# Designing a minibinder for a bacterial PilT domain protein

Target, a bacterial PilT protein domain protein: MLRYVLDTNVLLYAIDGSDAYRQARAQEILSRVGQIPSAAIPVQALSEFSSVALRKFEPPVAPDELLQHVELYLLTFPVLPVTGQVVLEAIRGVRNHQFAFYDAQIWAVARLNQIPVVLSEDFSPGRTVEGVTFLNPLDASFDLEKL

Starting binder: MEKFSAEELMEILDFLREKLKEIRKSGEFSSSDASFIHQLFLLYMKFYAEYREQLREERKRRRS

Predicted starting complex, target first:
């Protein structure tokens, strides 16, 4: 049973050597939620991960290198699509809960797949919206043993 | 242990990824397969971090 949706920042920090603390922590997160696995990755998180990796890393991630890395995630975790229903639900999330649209899509993917937790740095930690709870496991105070 | 070169790291990464593909290609996904996939994933991530560090160090040398 899937318990977690992984947001882009966990995926980015796991390969980002410029922040050794967050890199190590992101790798521990992936280790714990990848065992069964208990986590899924929204396809839009992989798309954003890819865009950032191609443009902002030093050195930039080469396309062949990125193909291999994205394939690794596809081989390790369930990847959840952005369906038309996810888009409709995301728009409802913007209307009812004032999410920015990207955040609304992450929330919608979790909600429609009945996944209770989103792991991300960018949401208000502890907030629950229609059965989806946002947690920031990159925060030093978060107990990684709970994953 | 002595550090692997960037080329050696990429060979290791390639090997780990190909093993993951072999397991997934076989179809049904048992609990023992899940554990092995997870171990390969963790090894890949560790060697990939080292690979990225090697590339960063090489770029700094070329800029000096």
């Amino acid at each position: 049973m899937l318990r977690y949706v992984l947001d882009t920042n966990v995926l980015l920090y796991a390969i980002d050597g410029s922040d050794a603390y967050r890199q190590a922590r992101a790798q521990e997160i992936l280790s714990r939620v990848g065992q069964i696995p208990s986590a899924a990755i929204p396809v839009q998180a992989l798309s954003e991960f890819s865009s950032v990796a191609l443009r902002k890393f030093e050195p930039p991630v080469a396309p062949d290198e990125l193909l291999q890395h994205v394939e690794l995630y596809l081989l390790t975790f369930p990847v959840l699509p952005v369906t038309g229903q996810v888009v409709l639900e995301a728009i409802r999330g913007v209307r009812n809960h004032q999410f920015a649209f990207y955040d609304a899509q992450i929330w919608a993917v979790a909600r429609l797949n009945q996944i209770p937790v989103v792991l991300s740095e960018d949401f208000s930690p502890g907030r629950t919206v229609e059965g989806v709870t946002f947690l920031n496991p990159l925060d030093a105070s978060f107990d990684l043993e709970k994953l | 242990m002595e550090k692997f070169s960037a080329e050696e790291l990429m060979e290791i990464l390639d090997f780990l990824r190909e093993k993951l593909k072999e397991i997934r290609k076989s179809g049904e996904f048992s609990s023992s397969d899940a554990s092995f996939i997870h171990q390969l994933f963790l090894l890949y991530m560790k060697f990939y971090a080292e690979y990225r560090e090697q590339l960063r160090e090489e770029r700094k040398r070329r800029r000096s």

Every structure and binding outcome here is computed rather than measured.

## Mutant 1

Would Lys21 to Val, Arg52 to Gln, Glu58 to Asp and Arg59 to Lys be worth keeping in the binder?

No, predicted binding declines sharply from the starting design, which remains the reference. Binder Lys21, Arg52 and Arg59 originally form salt bridges with target Glu71, Glu65 and Glu58, respectively. The mutant cannot be placed reliably on the target, so the responsible substitution is unclear.

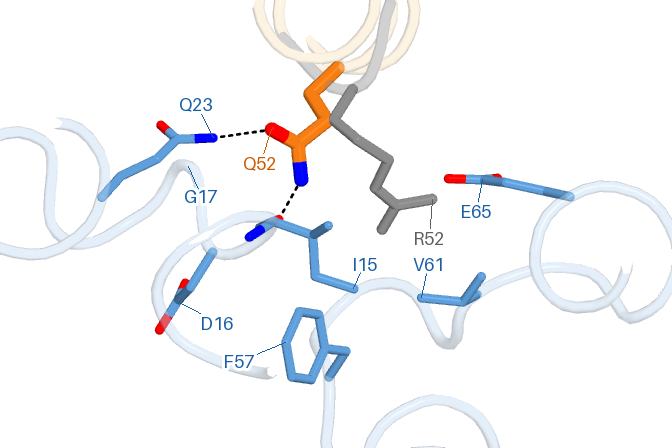
Arg52 to Gln near target Val61 and Glu65, with the old side chain gray, the new one orange and target residues blue. Each close-up shows one of several predicted models, with close polar atoms joined by dashes; the text goes by what most predictions agree on, which may be fewer bonds.

## Mutant 2

Are Glu7 to Ala and Arg52 to Gln a good idea or a bad one?

A bad one: predicted affinity drops steeply. Binder position 7 makes no lasting contact either way. Gln52 hydrogen-bonds to target Ile15 and Gln23, abandoning arginine's bonds to Glu65 and the Pro59 backbone. Neighbouring binder residues also lose Pro59, suggesting that the long arginine secures this target loop.

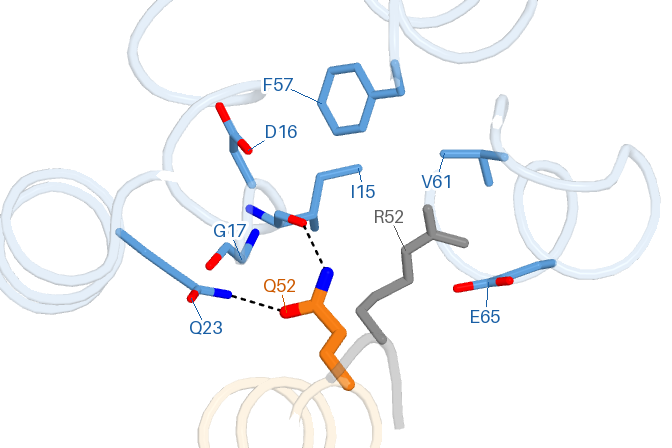
Arg52 to Gln near target Ile15, Gln23 and Glu65.

## Mutant 3

Is the effect of Met10 to Ala, Lys21 to Val, Ala49 to Val and Arg52 to Asn positive, negative or null?

Strongly negative for predicted affinity. No dependable binding arrangement emerges. Every mutant replacing binder Arg52 fares badly, which implicates that position, though none changes it alone.

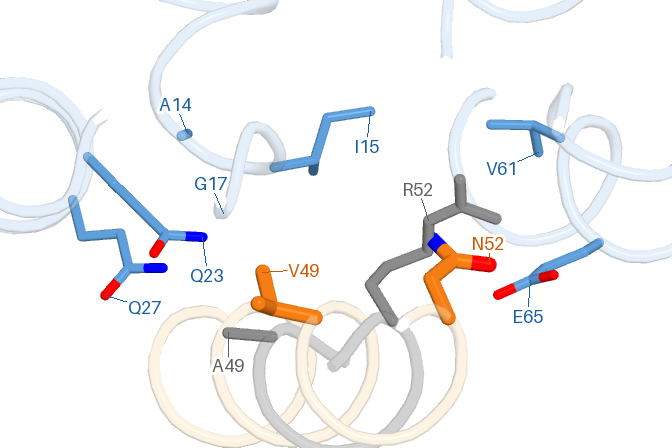
Arg52 to Asn and Ala49 to Val near target Ile15, Gln23 and Glu65.

## Mutant 4

How would you characterise the outcome of Met10 to Arg?

Predicted binding improves, and this becomes the reference. The contacts do not explain why: binder Met10 only grazes target Gln68, Arg10 has no stable partner, and binder Leu20 loosens from target Leu75.

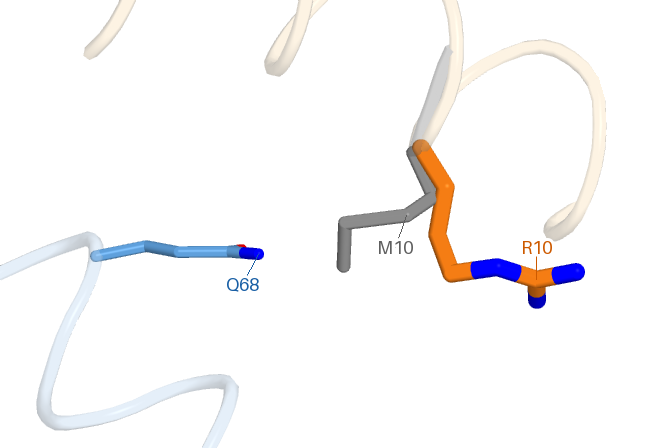
Met10 to Arg near target Gln68.

## Mutant 5

Is binding worse or better with Leu42 to Val and Arg59 to Lys?

Neither; predicted binding is about the same, so the reference stands. Binder Val42 keeps leucine's contact with target Ser31 and adds Leu30. Lys59 loses target Pro59 but, still positively charged, preserves the salt bridge to Glu58.

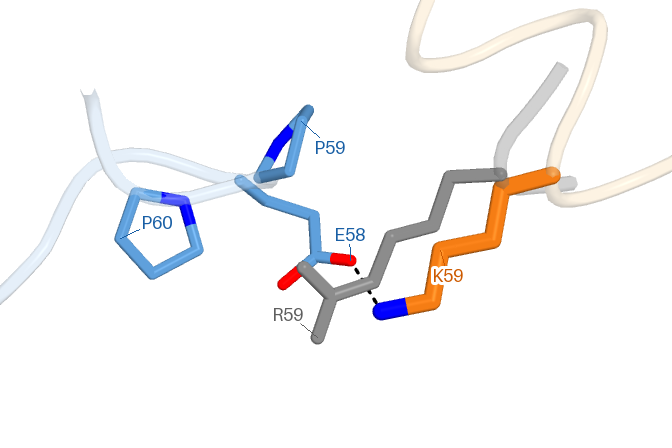
Arg59 to Lys near target Glu58 and Pro59.

## Mutant 6

If you ordered Tyr44 to Trp with Arg56 to Ser, should you expect better or worse binding than the reference?

Much worse, by prediction. The larger binder Trp44 retains target Leu72 and adds His69. Short Ser56, however, loses arginine's hydrogen bond to the target Glu58 backbone and hardly reaches Pro59. A weaker hold on that loop is a plausible cause, although tryptophan's bulk could contribute.

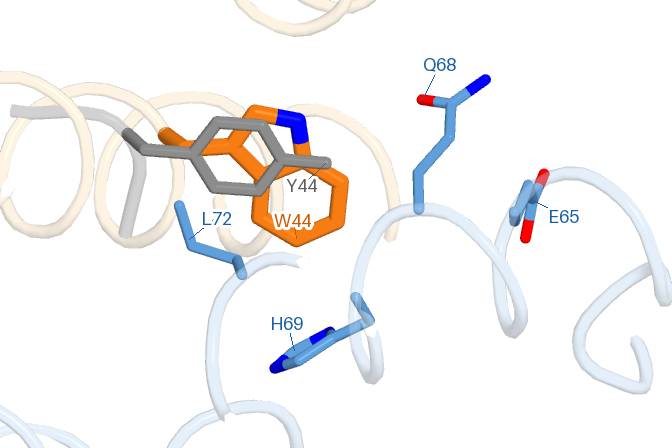
Tyr44 to Trp near target His69 and Leu72.

## Mutant 7

Would Met45 to Val and Arg59 to Lys be worth keeping?

Not especially; predicted binding barely changes, and the reference stays. Binder Val45 still meets target Ala14 but gives up His69, while Lys59 again pairs with target Glu58. Methionine's length appears dispensable.

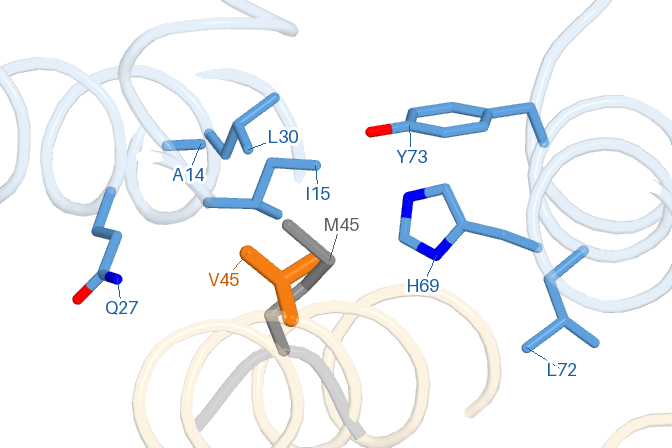
Met45 to Val near target Ala14 and His69.

## Mutant 8

Leu20 to Ile with Ser35 to Arg: good idea or bad?

Good: predicted affinity rises, and both enter the reference. Binder Ile20 nestles against target Leu72 and Leu75, which leucine only brushed. Arg35 reaches target Pro37, where serine had no regular partner. The branched isoleucine may fit this hydrophobic patch better, but either substitution could supply the gain.

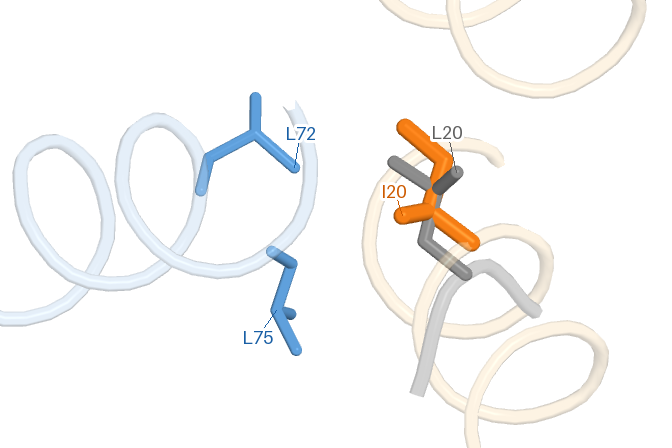
Leu20 to Ile near target Leu72 and Leu75.

## Mutant 9

Is the effect of Ile37 to Val, Leu42 to Val, Met45 to Val and Tyr48 to Phe positive, negative or null?

Positive for predicted affinity, and all four carry forward. Binder Val37 keeps target Thr76, and Val42 adds Leu30. Val45 trades target Ile15, His69 and Tyr73 for Ala14 and Leu30. Phe48 still lies against target Ile15 and His69 but, lacking a hydroxyl, loses the hydrogen bond to Glu65. Binder Arg52 also loses its salt bridge there.

Smaller hydrophobic side chains may seat the binder's second helix more snugly. Val42 and Val45 each appeared earlier in neutral mutants, so the benefit may depend on the combination.

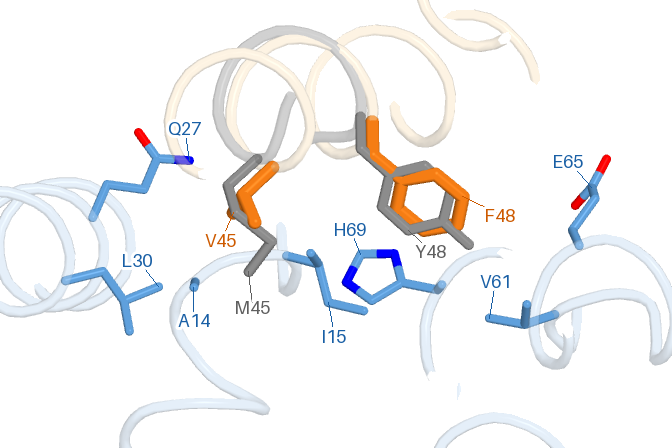
Met45 to Val and Tyr48 to Phe near target Ala14, Ile15, Leu30 and His69.

## Mutant 10

How would you describe binding with Asp14 to Ser and His38 to Asn?

Essentially unchanged in the prediction, so neither is kept. Binder position 14 makes no persistent contact either way. Asn38 preserves histidine's hydrogen bond to the target Leu30 backbone and its contact with Gly34, exchanging Thr76 and Phe77 for Gln35.

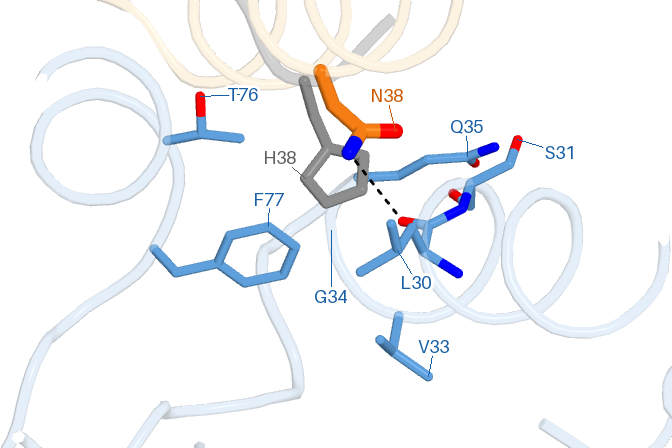
His38 to Asn near target Leu30, Gly34 and Gln35.

## Mutant 11

Is binding worse or better with His38 to Asn alone?

Neither; predicted binding holds steady, and His38 stays. Binder Asn38 again bonds to the target Leu30 backbone. Both side chains can donate a hydrogen bond, which probably matters more than having a ring.

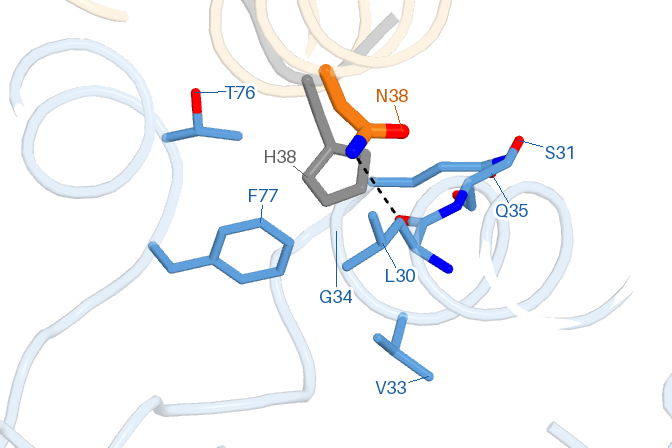
His38 to Asn near target Leu30, Thr76 and Phe77.

## Mutant 12

Would an order for Glu28 to Arg with Glu50 to Ala bring a better or worse binder?

Neither; predicted binding roughly matches the reference, which stands. Binder position 28, in the loop, and position 50, in the second helix, have no sustained target contact before or after, which probably explains the indifference to charge.

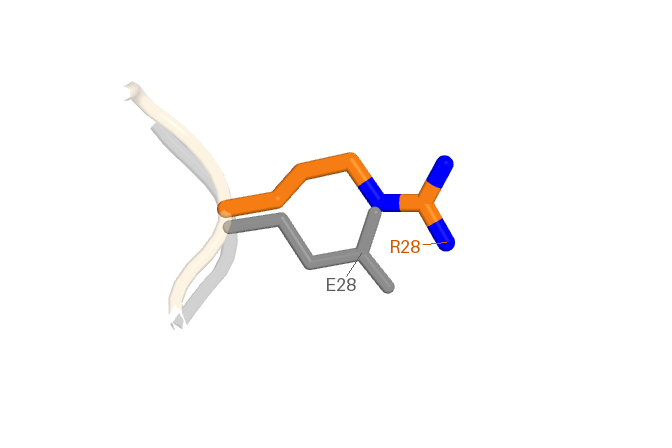
Glu28 to Arg, with no target residue close enough to draw.

## Mutant 13

Would Ile20 to Ala and Arg35 to Lys be worth adopting?

No, predicted binding declines. Binder Ala20 scarcely reaches target Leu72 and Leu75, whereas Lys35 keeps its positive charge, retains target Gln35 and adds Pro37. Lost hydrophobic packing at position 20 is the likelier cause.

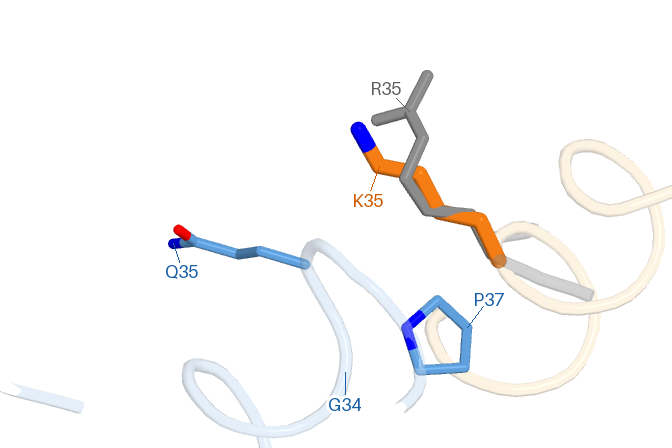
Arg35 to Lys near target Gln35 and Pro37.

## Mutant 14

Are Lys21 to Asp and Arg35 to Asp a good idea or a bad one?

A bad one; predicted binding drops. Binder Asp21 loses lysine's faint contacts with target Glu71 and Leu75, and Asp35 leaves target Gln35, merely grazing Ile36. Binder Ile20 and Arg24 also lose interactions with Leu75. Repulsion between Asp21 and Glu71 may displace the first helix, though neither charge reversal is tested alone.

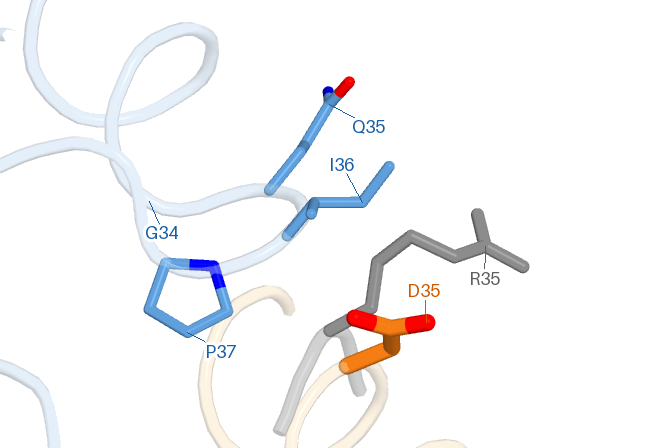
Arg35 to Asp near target Gln35 and Ile36.

## Mutant 15

Is the effect of Ala34 to Asn and His38 to Asn positive, negative or null?

Effectively null for predicted affinity, and neither carries forward. Binder Ala34 only skims target Pro37, while Asn34 hydrogen-bonds to the Ile36 backbone; Asn38 behaves as before. The new bond may simply replace one with water.

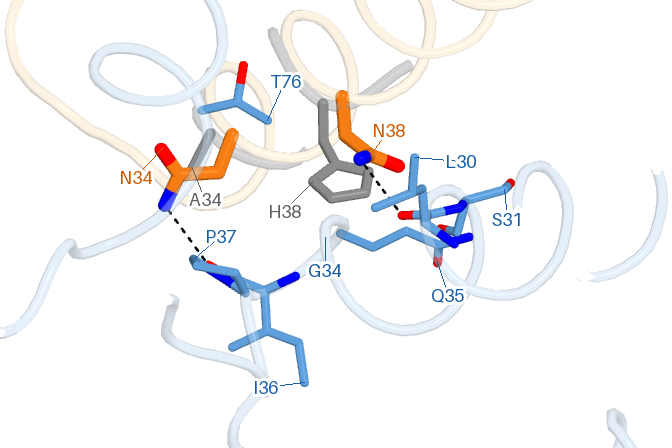
His38 to Asn and Ala34 to Asn near target Leu30, Gln35 and Ile36.

## Mutant 16

How would you characterise binding with Arg17 to Gln, Tyr44 to Phe, Phe48 to Gln and Ala49 to Val?

About unchanged in the prediction, so the reference stays. Binder Gln17 adds hydrogen bonds to target Gln68 and Glu71, and Phe44 retains His69 and Leu72. Gln48 exchanges ring packing against target Ile15 and His69 for a hydrogen bond to Glu65, while Val49 settles against Ile15 and Gln23. Gains and losses may cancel.

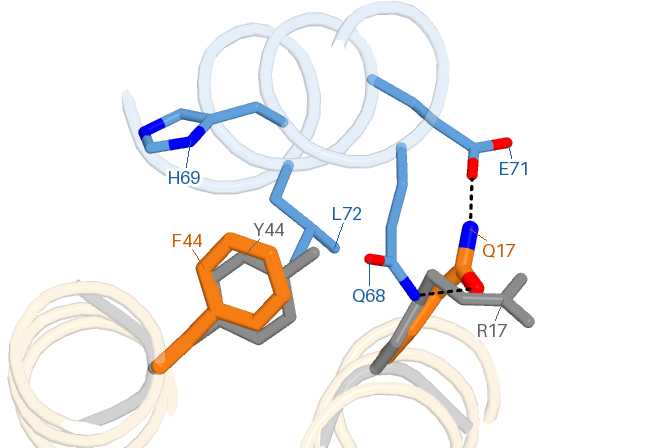
Arg17 to Gln and Tyr44 to Phe near target Gln68, His69, Glu71 and Leu72.

## Mutant 17

Is binding worse or better with Lys46 to Ile and Arg59 to Lys?

Neither; predicted binding is similar, and the reference stands. Binder Ile46 rests against target Gln27 as lysine did, suggesting that this contact needs no charge. Lys59 again loses target Pro59 but keeps the Glu58 salt bridge.

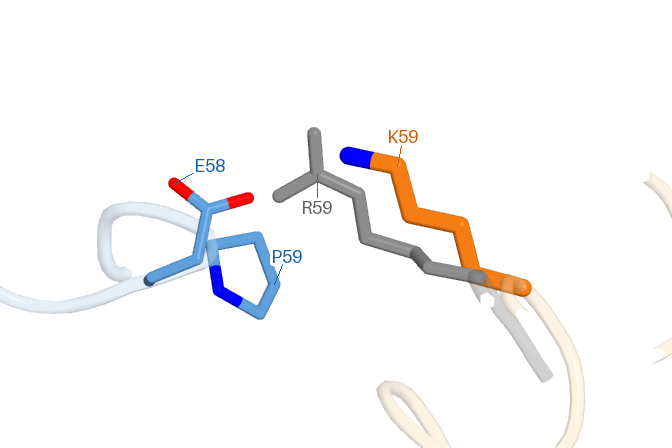
Arg59 to Lys near target Glu58 and Pro59.

## The best design and what the predictions favor

Mutant 9 is best overall, with far better predicted binding than the start and a confidently modelled interface. It carries Met10 to Arg, Leu20 to Ile, Ser35 to Arg, Ile37 to Val, Leu42 to Val, Met45 to Val and Tyr48 to Phe.

Final binder: MEKFSAEELREILDFLREKIKEIRKSGEFSSSDARFVHQLFVLYVKFFAEYREQLREERKRRRS

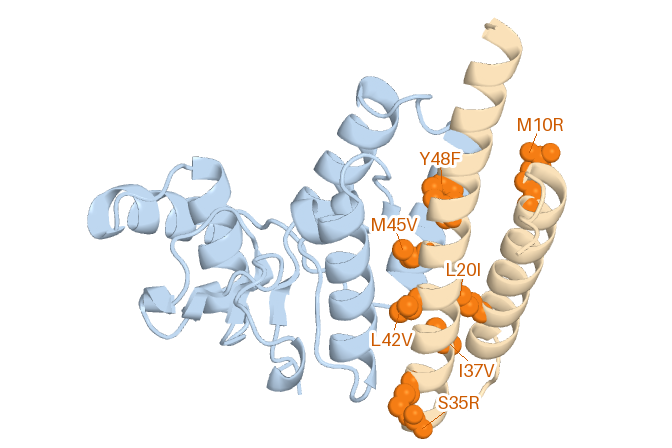
The final complex, with the target pale blue, the binder pale orange and side chains differing from the start as orange spheres.

The predictions favor a hydrophobic centre. Binder Phe41, never varied, covers target Leu72, Tyr73, Thr76 and Phe77, flanked by compact valines at 37, 42 and 45. Binder Tyr44 and Phe48 lay rings against target His69, and Ile20 supplies branched bulk against Leu72 and Leu75.

At the edges, they favor arginine at binder positions 52 and 56, bonding to the backbone of target Pro59 and Glu58, and either arginine or lysine at 59. Position 38 accepts histidine or asparagine as a donor to the target Leu30 backbone. Arg10 helps for reasons the contacts leave open.

They argue against shortening binder Arg52 or Arg56, shrinking Ile20 to alanine, and placing aspartates at 21 and 35, although each warning comes from combined substitutions. Extra hydrogen bonds at the rim bring no clear predicted gain.